An exposed strand beside a helix poses a mixed chemical problem: a binder must satisfy backbone polar groups, cover nonpolar surface and accommodate nearby charges. Here a nanobody faced such a site on a 2'-5' RNA ligase from Caulobacteraceae.

Target: MQSLFDFSEAQTIERLFVGLMLPVAQAGQAAEVRRRSQDLYGLRPGAGEVRTDRLHITLIHVGDYAGSIRADVAATVSEAIAETERPSFVVSFDRVGSFGGAPGKHPHVLLGEAALEALKAYRRELWDAVHRRLRKTLSNPQFNPHVTLMYGDARLPDREIAPISWRATEVELIHSEVGRSTYHTLGRWPLV

Starting nanobody: QVKLEESGGGLVQAGGSLRLSCAASERTDNIIAMAWFRQAPGAEREFVAVILLSTGNAYYADSVKGRFTISRDNAKVTVYLQMNNLKREDTAVYFCAVLAQLHSVFKPEDYDYWGQGTQVTVSS

Folding the sequences together gives this model.
């Protein structure tokens, strides 16, 4: 019974998140940083990689849903984004490292410090606005800005990189089909 | 400019079905999404359903999910709303709308072009 249910009526996992997509040039720079890490540590290209056109900073993970996202939640998050001040700001990542996790699930990420304060301030305001409107606990009220490049079997050493920098000019609400290469943009707002 | 014309509204008994159509006057290469909104007397216009042109993905208000289906005929830039198991709460003027510049696919104030509306009335 379980195998028939899982096969014929298996629920997909549909993720709703708010994010900043990397511009094409900086996504290319990030992909080159990833390639250098693979070369340095003898890793196979392709495995566990985040597609270059999917590289992003996650501001808020809104939720994972079985089968379909909830349009009422997405609409409420859209209101929070539209009604929160949206200054543009520079982001800059100057090192790469790994977070902990289960084996095979260690994210290798771009990291930064001082050049991310405006991003953190915006995220704080947005998180509060979303949390207040949804009246539910969002994951992770603390925010560690990063760009995930790939997932792998082990933590890789931290290293400095030539800074990858840009001015963030848009924020997006995204529906992601977890485990597939398809993002659906449900909203996009300028940062000014 | 895109002109939108809705049809298919009318009077139906609760539990019945209707199919709304929305035809665009001309094709445009920059349509991002097409949607249905509705407005009951004294209420604000509310989201019903949207279909994204790039992916064909559809999204529904919780109140209509499982009962309504949005679809599109790409050859004619025509959008349909199949409405099944209609309830008295579904009584409203239904508007077709086109999103040509992406903001939110859910907010009526972000939509660029609108039809004149078609009345749907669900009786006991």
């Amino acid at each position: 019974m379980q195998s028939l249910f899982d096969f014929s009526e298996a629920q997909t996992i549909e993720r709703l998140f708010v994010g900043l997509m990397l511009p094409v040039a900086q996504a290319g720079q990030a992909a080159e940083v990833r390639r250098r890490s693979q070369d340095l540590y003898g890793l196979r290209p392709g495995a566990g990689e985040v597609r270059t056109d999917r590289l992003h900073i996650t501001l808020i993970h809104v939720g994972d849903y079985a089968g379909s996202i909830r349009a009422d939640v997405a609409a409420t998050v859209s209101e929070a984004i539209a009604e929160t001040e949206r200054p543009s700001f520079v982001v800059s990542f100057d090192r790469v490292g790994s977070f902990g996790g289960a084996p095979g699930k260690h994210p290798h990420v771009l990291l930064g410090e001082a050049a991310l304060e405006a991003l953190k301030a915006y995220r704080r305001e947005l998180w509060d606005a979303v949390h207040r409107r949804l009246r539910k606990t969002l994951s992770n009220p603390q925010f560690n800005p990063h760009v995930t490049l790939m997932y792998g079997d082990a933590r890789l050493p931290d290293r400095e990189i030539a800074p990858i920098s840009w001015r963030a000019t848009e924020v997006e609400l995204i529906h992601s089909e977890v485990g597939r290469s398809t993002y659906h943009t449900l909203g996009r707002w300028p940062l000014v | 400019q895109v002109k939108l014309e809705e049809s298919g509204g009318g009077l139906v008994q609760a539990g019945g079905s209707l199919r709304l159509s929305c035809a665009a006057s001309e094709r445009t290469d920059n349509i991002i999404a097409m949607a249905w909104f509705r407005q009951a007397p004294g209420a604000e216009r509310e989201f019903v359903a949207v279909i994204l042109l790039s992916t064909g993905n559809a999204y529904y208000a919780d109140s209509v999910k499982g009962r309504f289906t949005i679809s599109r005929d790409n050859a004619k830039v025509t959008v349909y709303l199949q409405m099944n198991n209609l309830k008295r709460e579904d009584t409203a003027v239904y508007f077709c709308a086109v999103l040509a510049q992406l903001h939110s696919v859910f907010k009526p104030e972000d939509y660029d072009y609108w039809g004149q509306g078609t009345q749907v009335t669900v009786s006991s």

Residues are numbered sequentially along each chain, not by an antibody scheme. All structures and outcomes were computed, and none was tested by experiment. Each design was made from the incumbent, the best so far, and compared with it.

## Design 1

N57F replaced a CDR2 asparagine lying against the target's His184, and F106H a CDR3 phenylalanine resting on the target's Ala71, Ala74, Ala75 and Leu186. The pair was predicted to make a far poorer binder. No reliable placement emerged. A polar imidazole may have suited that nonpolar patch badly, although Phe57 could share the blame.

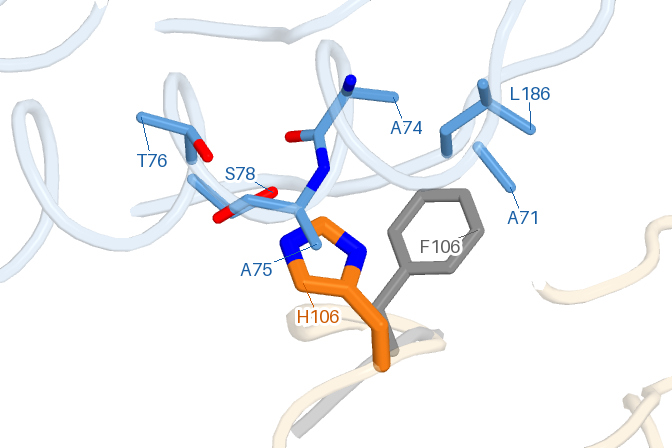
F106H laid onto the earlier pose near target Ala71, Ala75 and Leu186, with the old side chain gray, the new orange and target residues blue. The close-ups each come from a single predicted structure, whose polar contacts are dashed; the text follows the consensus of the predictions, so the two can differ.

## Design 2

S104Y and V105M altered CDR3, where serine hydrogen-bonded to the target's Ser78 and valine touched the target's Leu186, also pairing with its backbone. The modelled hold became much looser. The complex could not be predicted with confidence, perhaps because the larger side chains did not fit between helix and strand.

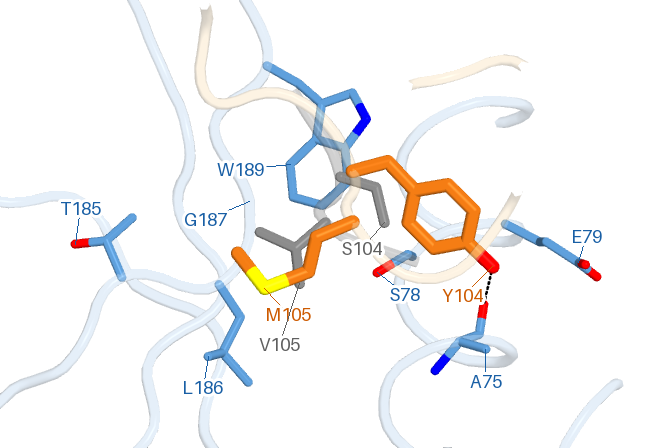
S104Y and V105M with target Ser78, Leu186 and Trp189.

## Design 3

N57Y and S104V replaced the binder's contacts with target His184 and Ser78, respectively. Predicted affinity decreased. Tyr57 spread across the target's His175, Glu177 and His184, while Val104 touched its Ser78 and Trp189 without a hydrogen bond. The binder's His103 lost its backbone bond to target Arg188, suggesting that branched valine had disturbed the loop.

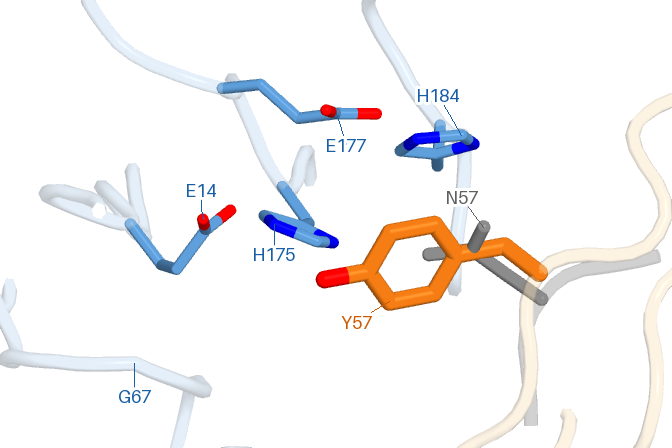
N57Y with target His175, Glu177 and His184.

## Design 4

N57K again changed the neighbor of target His184, while D112Q replaced a CDR3 aspartate with no lasting target contact. The result was predicted to be a better binder and became the incumbent. Lys57 still lay against His184, and Gln112 remained uninvolved, so contacts did not explain the gain. A more positive binder may have suited the target's acidic groups, such as Glu177.

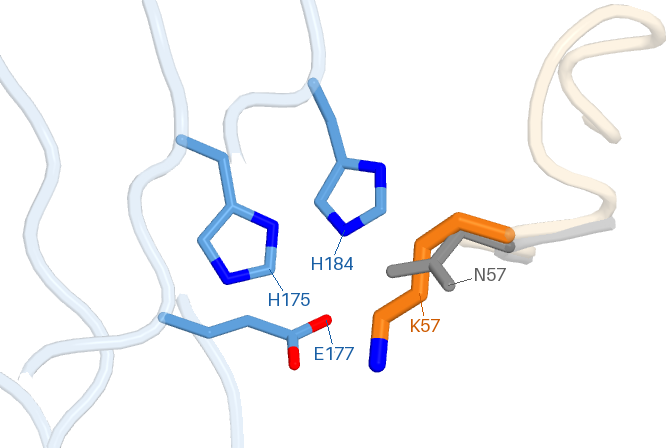
N57K with target His175, Glu177 and His184.

## Design 5

L52I changed a CDR2 leucine that grazed target residues 184–186. S104L replaced the serine bonded to target Ser78, now also touching target Trp189. The predicted hold loosened greatly. Ile52 made no steady contact, Leu104 touched Ser78 without bonding, and the binder's Thr55 left target His184. A new salt bridge from binder Lys57 to target Glu177 apparently could not compensate.

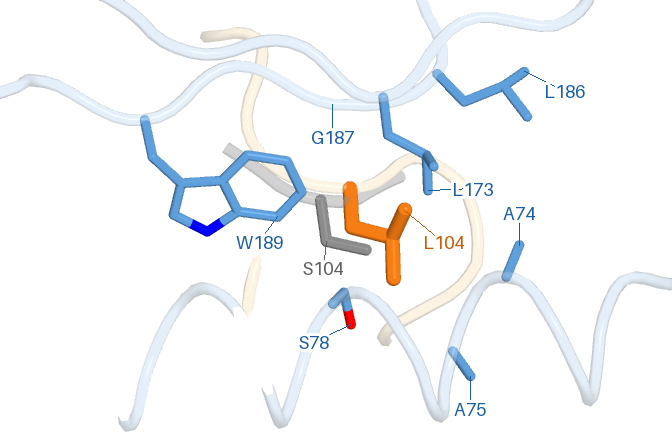
S104L with target Ala75, Ser78 and Trp189.

## Design 6

T55V and Y59F each removed a CDR2 hydroxyl. Threonine had hydrogen-bonded to target His184, and tyrosine to target His175 while touching Ile69 and Leu186 there. Computed affinity decreased. Both replacements kept their packing but lost their hydrogen bonds. Since shape changed little, at least one hydroxyl probably mattered.

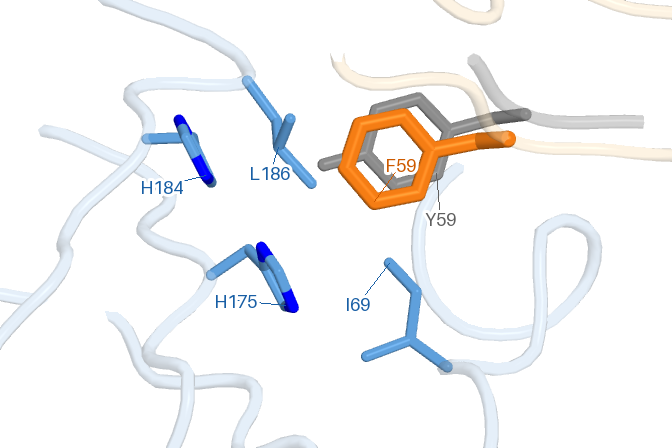
Y59F with target Ile69, His175 and Leu186.

## Design 7

L52W enlarged the leucine at the margin of the target strand, and F106G removed the ring covering the target's alanines and Leu186. The prediction was a much poorer binder. No credible arrangement was found. Glycine presumably left the patch uncovered, though tryptophan may also have crowded the strand.

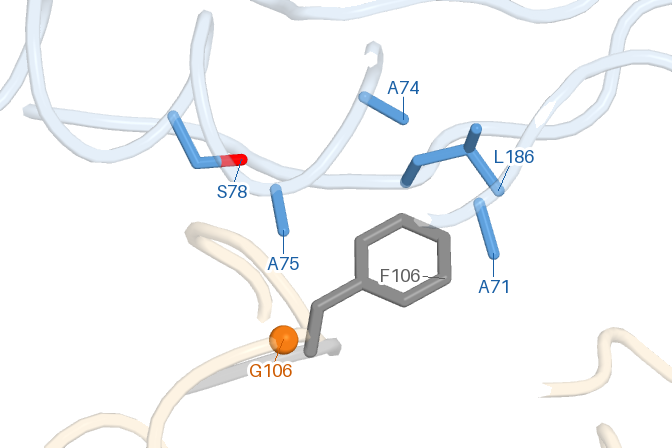
F106G laid onto the earlier pose near target Ala71, Ala74, Ala75 and Leu186.

## Design 8

H103G and K107L altered CDR3, where histidine paired with target Arg188 through the backbone and lysine only brushed the target's Ala75, Ser78 and Glu79. The modelled hold tightened, and this design became the incumbent. Gly103 kept the backbone bond, which required no side chain, while Leu107 settled against Ser78 and Glu79. Better coverage of the helix was a plausible cause, although neither mutation was tested alone.

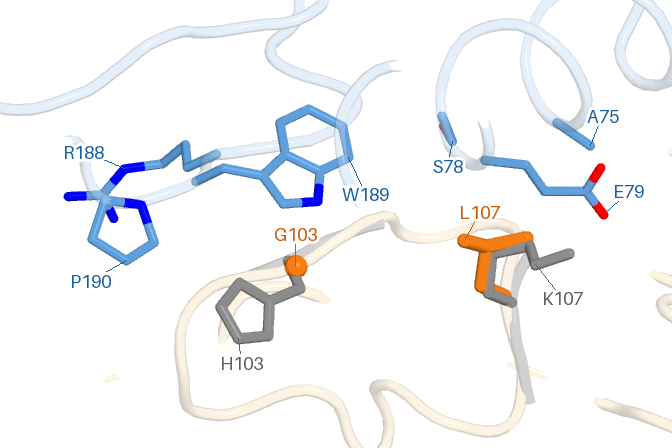
H103G and K107L with target Ser78, Glu79 and Arg188.

## Design 9

L102W replaced a CDR3 leucine then touching the target's Arg188 and Pro190, and E109K reversed a CDR3 charge with no steady partner. Predicted affinity increased, and both mutations passed into the incumbent. Trp102 lay across the target's Thr185, Gly187 and Arg188, Lys109 approached its Glu83, and binder Leu107 gained contact with target Ala75. A flat indole may have suited the surface left open by Gly187, and the charge reversal may have helped near the acidic helix.

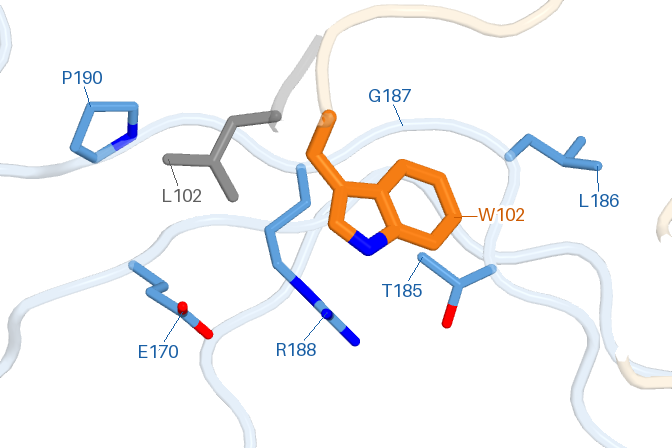
L102W with target Thr185, Gly187 and Arg188.

## Design 10

T55P and S104E replaced the binder's hydrogen-bond partners for target His184 and Ser78. They were predicted to leave a far poorer binder. Both residues stayed in contact, but the bonds vanished and the nanobody shifted, with its Phe106 and Leu107 losing helix contacts. Proline may have strained CDR2, and glutamate was probably awkward in so confined a space.

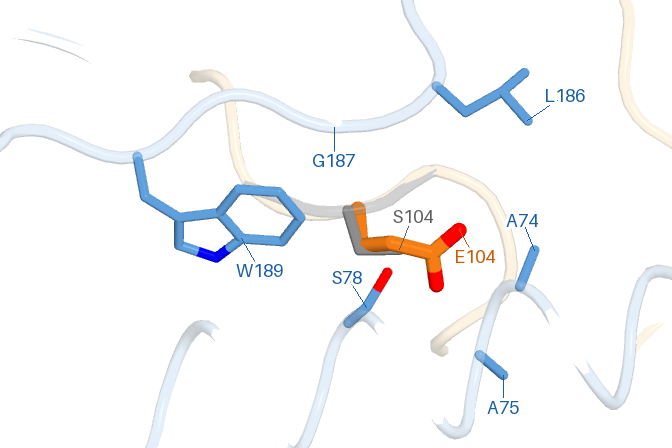
S104E with target Ala75, Ser78 and Trp189.

## Design 11

S104L and V105T changed the serine bonded to target Ser78 and the valine paired with target Leu186. The computed hold was much looser. Thr105 kept the pairing and added a bond to the Leu186 backbone, while Leu104 touched the target's Ala75, Ser78 and Leu186. The binder's Phe106 and Leu107 both left Ala75, suggesting that extra bulk had displaced the loop.

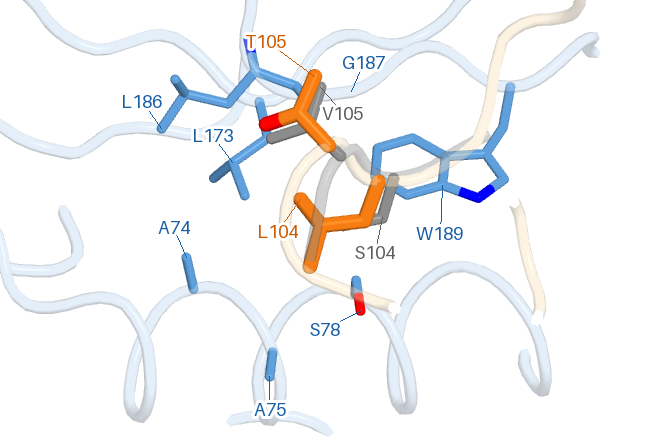
S104L and V105T with target Ala75, Ser78 and Leu186.

## Design 12

Y59R replaced the ring against the target's Ile69, His175 and Leu186, and L107P the leucine along its Ala75, Ser78 and Glu79. Predicted affinity fell sharply. The binder's position became uncertain. Either a charge on the largely nonpolar patch or a proline constraining CDR3 could have been responsible.

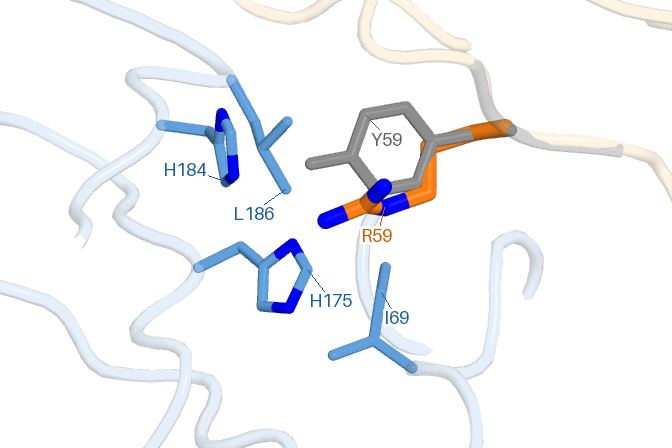
Y59R laid onto the earlier pose near target Ile69, His175 and Leu186.

## Design 13

L52G removed a side chain that skimmed the target strand, and L107K restored lysine where leucine covered the target helix. A poorer binder was predicted. Gly52 had no stable contact, and Lys107 merely grazed target Glu79, forming no salt bridge. This was consistent with leucine serving better at 107, although glycine might also have loosened CDR2.

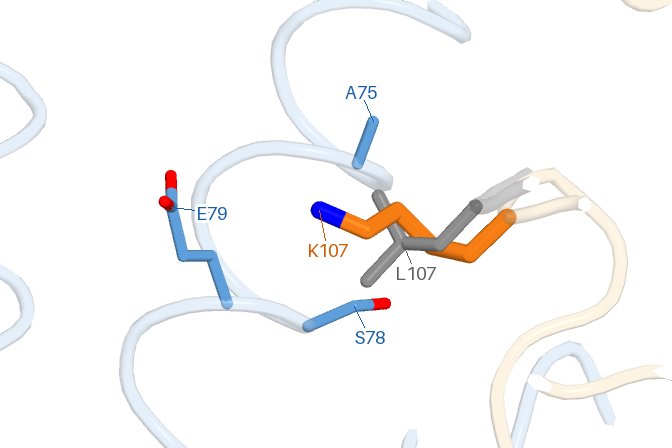
L107K with target Ala75, Ser78 and Glu79.

## Design 14

W102N and G103T replaced the indole spanning target Thr185, Gly187 and Arg188 and the glycine paired with the Arg188 backbone. The predicted hold loosened. Asn102 reached only Arg188, and Thr103 lost the backbone bond. Because histidine had supported that bond, threonine's branching or the missing indole seemed a likelier cause than size at 103.

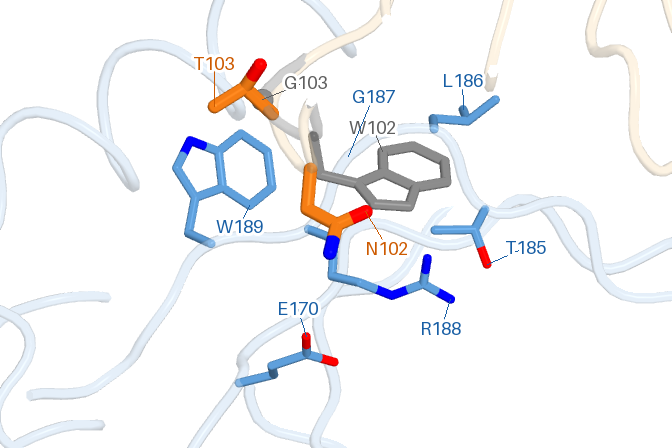
W102N and G103T with target Thr185, Gly187 and Arg188.

## Design 15

L52F enlarged the leucine bordering the target strand, and F106Y added a hydroxyl to the ring on the target's alanines and Leu186. Predicted affinity was roughly maintained, and the incumbent stayed. Tyr106 preserved the ring's contacts and Phe52 reached Leu186, but the binder's Thr55 lost target His184. Gains and losses may have cancelled.

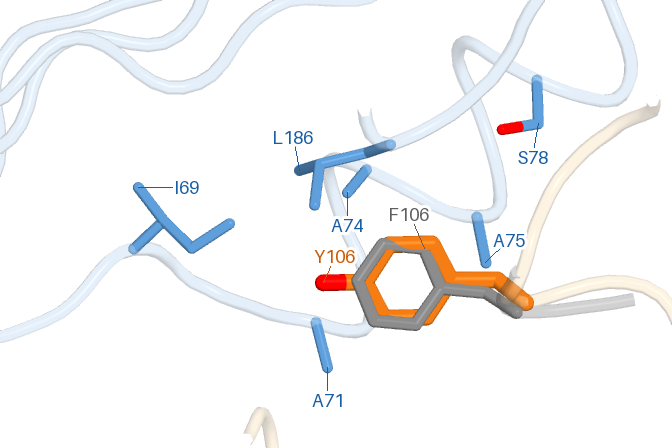
F106Y with target Ala71, Ala74, Ala75 and Leu186.

## The target's preferences

Design 9 was the best overall, carrying N57K, L102W, H103G, K107L, E109K and D112Q. Its interface was modelled with confidence, and it was predicted to bind far better than the starting nanobody.

Final sequence: QVKLEESGGGLVQAGGSLRLSCAASERTDNIIAMAWFRQAPGAEREFVAVILLSTGKAYYADSVKGRFTISRDNAKVTVYLQMNNLKREDTAVYFCAVLAQWGSVFLPKDYQYWGQGTQVTVSS

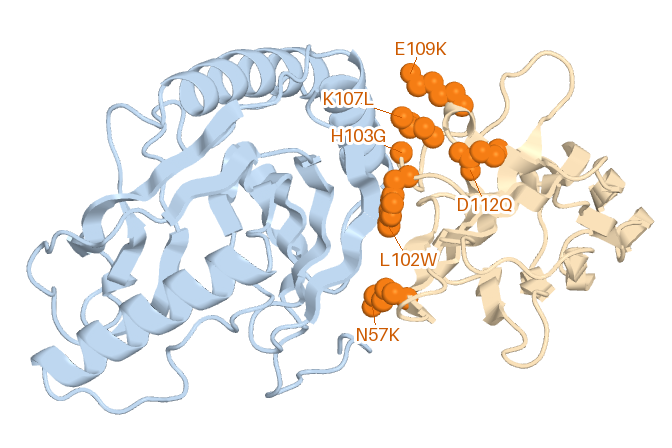
The final complex, with the target pale blue, the binder pale orange and the side chains changed from the start as orange spheres.

Because mutations came in pairs, single-position preferences remained inferences. The predictions favored a CDR3 whose Gly103 and Val105 paired with the backbone of target Arg188 and Leu186. Around them, they favored a broad aromatic at 102 over the strand, phenylalanine or tyrosine at 106 on the alanine patch, and leucine at 107 along the helix. Small, polar serine suited position 104, opposite target Ser78, and every design that enlarged it fared worse.

In CDR2, the predictions favored keeping the hydroxyls of Thr55 and Tyr59 for the target's His184 and His175. Added positive charge at the binder's periphery accompanied gains, although a salt bridge to target Glu177 never sufficed. The changes to avoid were bulk at 104, loss of the nonpolar ring at 106, proline at 55 or 107, and anything that broke the backbone pairing with the target strand.